# Mutating a minibinder against a DinB superfamily protein

The target is a DinB superfamily protein from Actinomycetes.

Target sequence: MDTSPLSFLRRQYDIAWALTEISLAGLGDEECFWLPSPGAWTVRREPDGSWRADWAETEPDPPPLVSVGWLTWHVDMWWSTAHAHAVGRETTSPEQIVWAGTAAAAVARIERLHADWSAVLDQARDEDLAVAPASSWPFPGGQPFGDVLAWVNLELMKNAAEIGQLRRIRLVGNG

Starting binder: MPILTLEAVRRMSRRRRSVTVEQVIELFGQNFMEFAETNDDPELVERYFQMLVDAVPRLKRRDEELRRAVRERR

Modelled complex:
Amino acid sequence: MDTSPLSFLRRQYDIAWALTEISLAGLGDEECFWLPSPGAWTVRREPDGSWRADWAETEPDPPPLVSVGWLTWHVDMWWSTAHAHAVGRETTSPEQIVWAGTAAAAVARIERLHADWSAVLDQARDEDLAVAPASSWPFPGGQPFGDVLAWVNLELMKNAAEIGQLRRIRLVGNG
Amino acid sequence: MPILTLEAVRRMSRRRRSVTVEQVIELFGQNFMEFAETNDDPELVERYFQMLVDAVPRLKRRDEELRRAVRERR
């Protein structure tokens, strides 16, 4: 068994992605739009046909409940940003990231992010983990690359668990 | 070792079973403990442990808030 920090982070990623696959399996449009409460954040179709997520630069306190559609947009938002930083590309603001329009398209987008991120992990080396990027995203002060890898794993864990819980509760309580 | 191993998680995906928040936390905790037991850099172990510890209360709080909101609507 490889006991390196990178090996640990890759194994943690494999687990996080497997949980994400479970949470997204067979996701339908009705599930994406189901609201756990009237004030929940969701994705909304604009007059021009694009889909935009409810969003605020400063997270409300307490954080709002959200729909599954919103969560799939949120995964795209933070993961595409993390990938752009990892490969040195320009990022897009959260307000400009549109939701893919259907459950199937949103899942396909997340699968592409998985493939892109896998390529980042495949090229990573243990000596890269201590290197701090010039960017302060997602943490102030320019965090080590290993911290970014760990952060992605934990964000996937949290979003996958919440998606799965929303889908289960909808089936039991509201069909 | 009541394991949600990677193989078990993949079997659940094939059967379309969901995992609970408690199972997710258990799985990540087990994965971290294996690292902590085998890695000899205590500052790195502490760094990654703190990230996990910071994430867990938020996940539990979100789950509790969701369950409460749904019960109160019904």

All structures and effects on binding are computed, and none has been tested experimentally.

## Design 1: L59K

Leu59, in the binder's third helix, rests against target Ala161. Predicted binding with L59K worsens sharply, so leucine stays. The lysine only grazes target Lys158 and Glu162. It probably gives up a useful nonpolar contact while bringing a charge into a spot poorly suited to one.

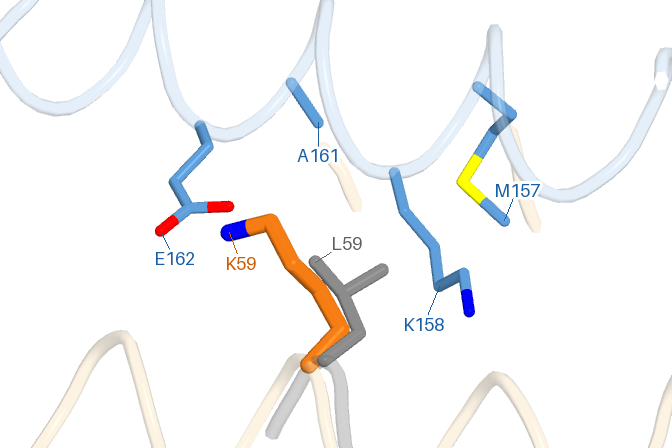
L59K near target Lys158, Ala161 and Glu162, with the old side chain gray, the new one orange and target residues blue. Here and below, any dashes link polar atoms that lie close in one sampled model; some don't hold up in repeat predictions, and the text doesn't count them.

## Design 2: R61K

Binder Arg61, on the same helix, has no steady contact with the target. If R61K is introduced, binding is expected to stay about the same. Lysine keeps the charge and makes no steady contact either, so arginine remains.

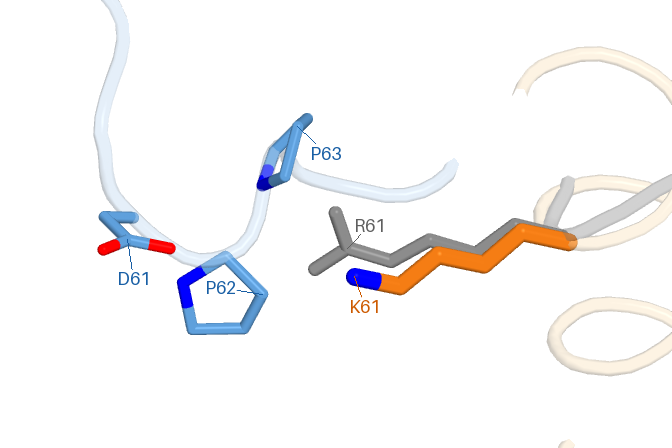
R61K with target Asp61, Pro62 and Pro63.

## Design 3: L52Q

Leu52, also in binder helix 3, just brushes target Leu154. Carrying L52Q, the modeled complex appears less stable than the starting one, and the mutation is dropped. Glutamine actually packs more closely on Leu154, but a polar amide may be a poor partner for this hydrophobic surface.

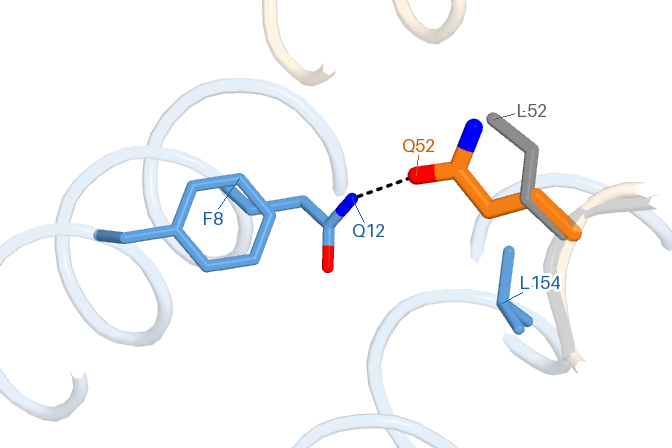
L52Q with target Phe8, Gln12 and Leu154.

## Design 4: F28M

Phe28, in binder helix 2, spreads across target Gln12, Ile15, Ala16, Leu19, Leu154 and Met157. Computationally, F28M binds more favorably, making this the best design so far. Methionine lies against target Leu154, Met157 and Lys158, while binder Val21 gains target Ala161 and binder Leu27 gains target Met157. Some other contacts disappear, but the flexible chain may let the helix settle better than the rigid ring did.

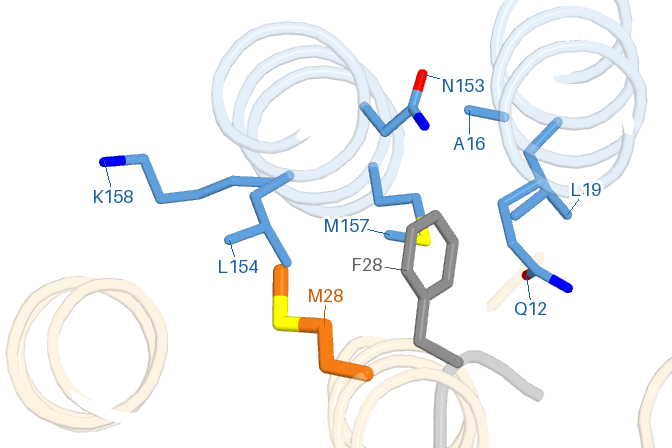
F28M amid target Gln12, Leu19, Leu154, Met157 and Lys158.

## Design 5: A55I

Ala55, in binder helix 3, scarcely reaches target Lys158. The prediction places A55I above the best design so far, and it is carried forward with F28M. Isoleucine packs on target Leu154 and Lys158, probably filling space that alanine left empty. Lysine's long hydrocarbon stem can serve as a nonpolar surface despite its charged tip.

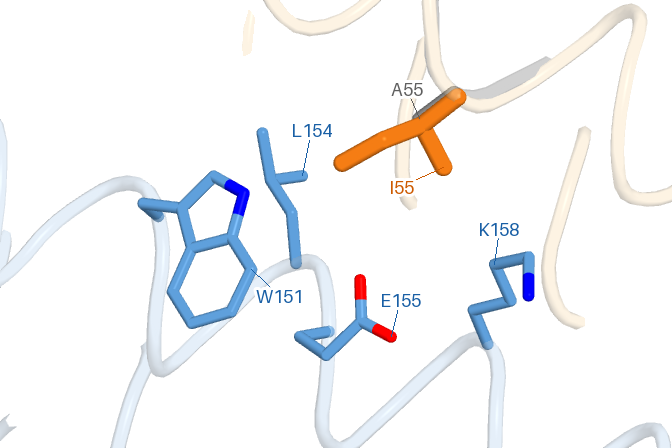
A55I with target Trp151, Leu154, Glu155 and Lys158.

## Design 6: T38I

Thr38 ends binder helix 2, in faint contact with target Thr3. Predicted binding with T38I holds, and threonine stays. Isoleucine reaches target Phe8, but binder Met12 and Val19 lose target Ile22, which may offset the gain.

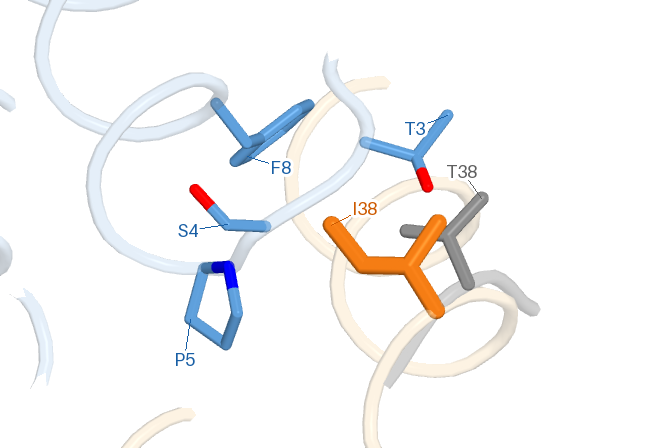
T38I with target Thr3, Pro5 and Phe8.

## Design 7: R47E and I55T

In binder helix 3, Arg47 forms a salt bridge with target Asp147, and Ile55 covers target Leu154 and Lys158. If R47E and I55T are introduced, binding should stay about the same by prediction; neither is kept. Glutamate puts a like charge beside Asp147, and threonine retains only Lys158. Both look costly, and small gains elsewhere do not clearly explain the tolerance.

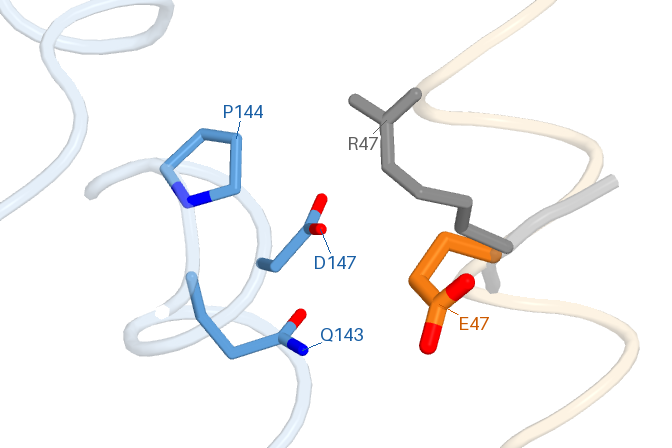
R47E with target Gln143, Pro144 and Asp147.

## Design 8: N31I

Asn31, in binder helix 2, lies against target Gln12. Carrying N31I, the modeled complex appears as stable as the best design so far, which stands. Isoleucine adds target Phe8 and Met157, but cannot hydrogen-bond to Gln12 through its side chain, perhaps limiting the benefit.

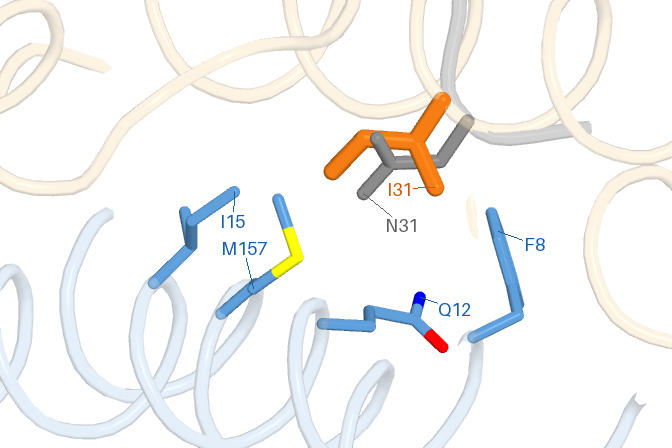
N31I with target Phe8, Gln12, Ile15 and Met157.

## Design 9: V24L

Val24, in binder helix 2, sits on target Met157 and Ala161. Computationally, V24L binds far less favorably, so valine stays. Leucine touches the same residues, yet binder Met12 and Val19 lose target Ile22, and binder Val21 loses target Ala161. The longer side chain may prop this part of the binder away from the target.

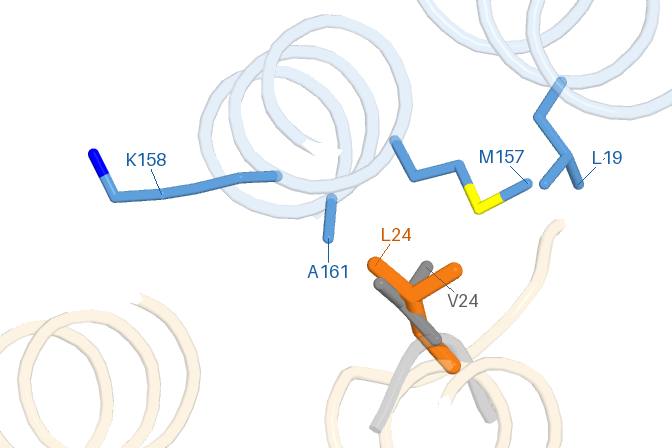
V24L with target Leu19, Met157, Lys158 and Ala161.

## Design 10: E34D and L66M

Binder Glu34, in helix 2, touches target Phe8, while Leu66, in helix 3, nestles among target Pro36, Gln165, Leu166 and Ile169. The prediction places E34D with L66M level with the best design so far, and neither is adopted. The shorter aspartate hardly reaches Phe8. Methionine trades Pro36 and Ile169 for target Glu162, perhaps preserving enough packing.

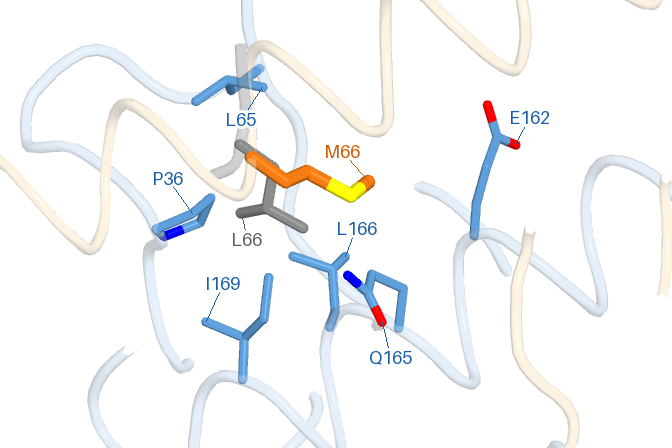
L66M with target Pro36, Glu162, Gln165, Leu166 and Ile169.

## Design 11: N39P

Asn39, in the loop between binder helices 2 and 3, skims target Pro5. Predicted binding with N39P is essentially unchanged, and asparagine remains. Proline fits against Pro5, but this peripheral contact seems to add little.

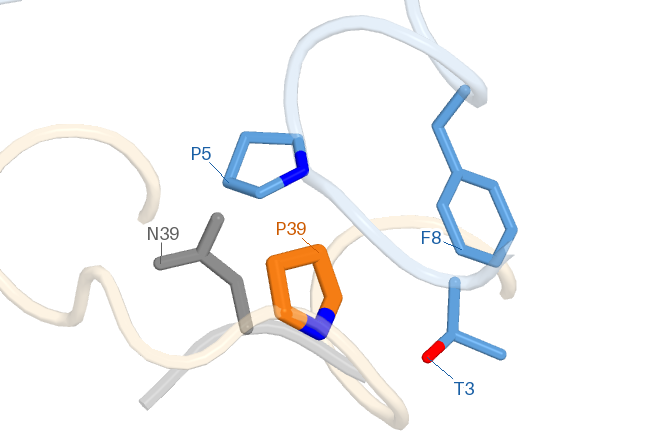
N39P with target Thr3, Pro5 and Phe8.

## Design 12: N31Q and L44F

Binder Asn31 contacts target Gln12, and Leu44, early in binder helix 3, only grazes target Asp147. If N31Q and L44F are introduced, binding is predicted to improve, and both join the best design so far. Glutamine reaches target Phe8 and Met157, as isoleucine did, and also hydrogen-bonds to Gln12. Phenylalanine covers target Gly146 and Asp147, where glycine's lack of a side chain may leave room for a ring. Either mutation, or both, could account for the gain.

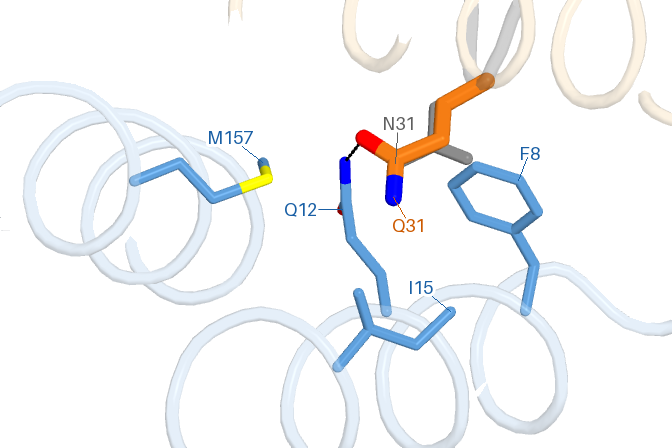
N31Q with target Phe8, Gln12, Ile15 and Met157.

## Design 13: T20L and E65V

Thr20, in the loop before binder helix 2, leans on target Arg168; Glu65, in binder helix 3, brushes target Leu65. Carrying T20L and E65V, the modeled complex appears about as stable as before, and neither is retained. Valine packs on Leu65, but Leu20 makes little contact, and binder Ser18 and Val19 lose their hydrogen bonds to Arg168. These effects may cancel.

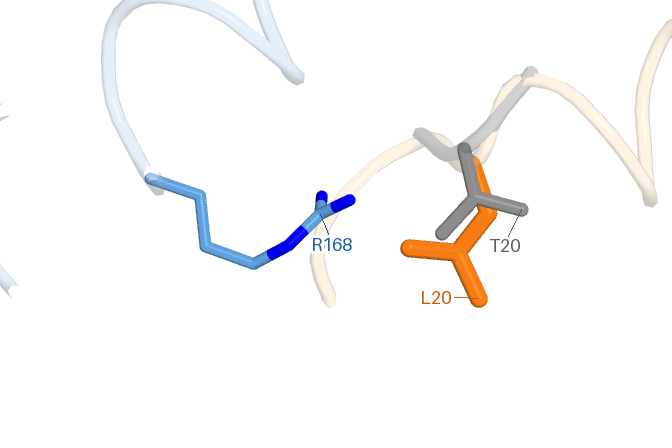
T20L with target Arg168.

## Design 14: V70T

Val70, late in binder helix 3, contacts target Ile169. Computationally, V70T binds comparably to the best design so far, so valine stays. Threonine keeps Ile169 and adds target Trp34 and Pro36. Its similar shape probably suffices at this edge of the interface.

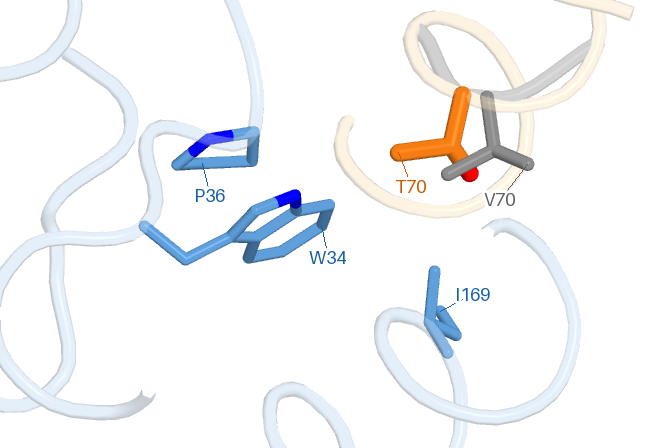
V70T with target Trp34, Pro36 and Ile169.

## Design 15: S18G and L27I

Binder Ser18, in a loop, hydrogen-bonds to target Arg168, and Leu27, in helix 2, touches target Met157. The prediction ranks S18G with L27I alongside the best design so far; neither goes forward. Glycine gives up the hydrogen bond, and isoleucine shifts to target Leu19. New contacts from binder Leu4 and Val9 to target Ile15 may compensate.

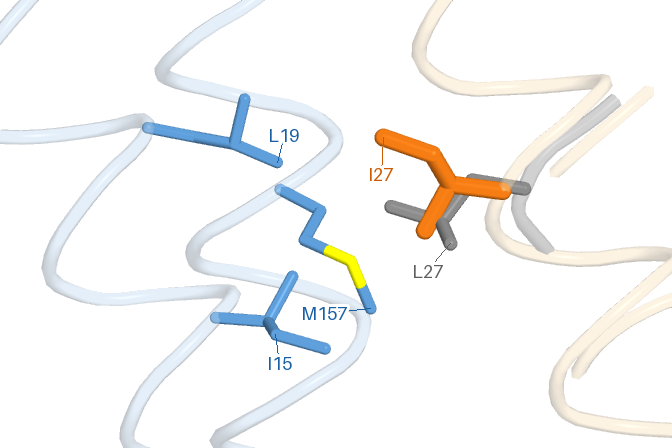
L27I with target Ile15, Leu19 and Met157.

## Design 16: M51I and E65V

In binder helix 3, Met51 spans target Phe139, Asp147, Ala150, Trp151 and Leu154, while Glu65 lightly touches target Leu65. Predicted binding with M51I and E65V holds, and both are left out. Isoleucine retains only Trp151 and Leu154, possibly the most useful part of that patch, while valine again packs on Leu65.

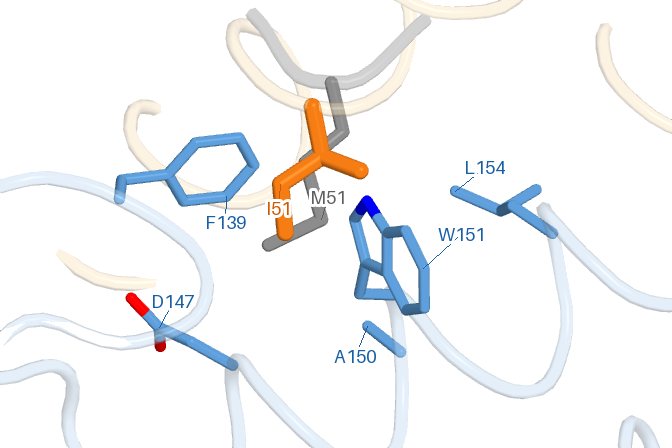
M51I with target Phe139, Asp147, Ala150, Trp151 and Leu154.

## The resulting binder

Design 12 is the best overall, combining F28M, N31Q, L44F and A55I. It is predicted to bind far better than the starting binder, and its interface is modeled with confidence.

Final sequence: MPILTLEAVRRMSRRRRSVTVEQVIELMGQQFMEFAETNDDPEFVERYFQMLVDIVPRLKRRDEELRRAVRERR

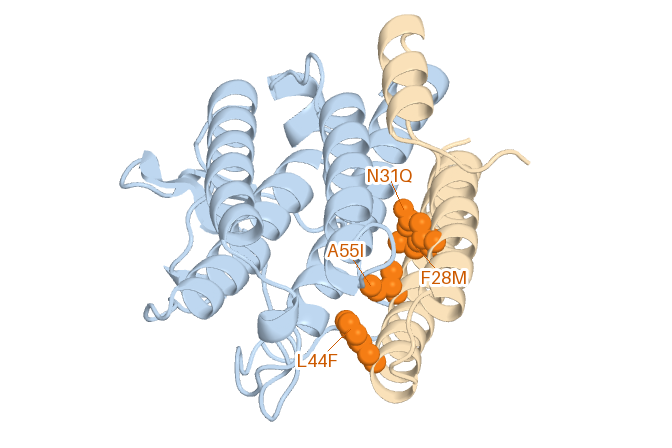
The whole final complex, with the target pale blue, the binder pale orange and mutated side chains as orange spheres.

## What the target wants

The predictions favor closely fitted nonpolar side chains along the target helix bearing Leu154, Met157, Lys158 and Ala161. On the binder, that means compact valine at 24, flexible methionine at 28, isoleucine rather than alanine at 55, and leucine at 52 and 59. They also favor binder Gln31, hydrogen-bonded to target Gln12, together with binder Phe44 over target Gly146 and Asp147.

Around this core, binder Met51 and Leu66 supply broad packing, and binder Arg58, Arg62 and Asp63 make polar contacts with target Glu59, Glu162 and Gln165, respectively, though none was mutated alone. Peripheral binder positions 38, 39, 61 and 70 tolerate the substitutions tried without predicted gain.

The changes to avoid are extra length at binder position 24 and a positive charge at 59, both with large predicted costs, and a polar amide at 52.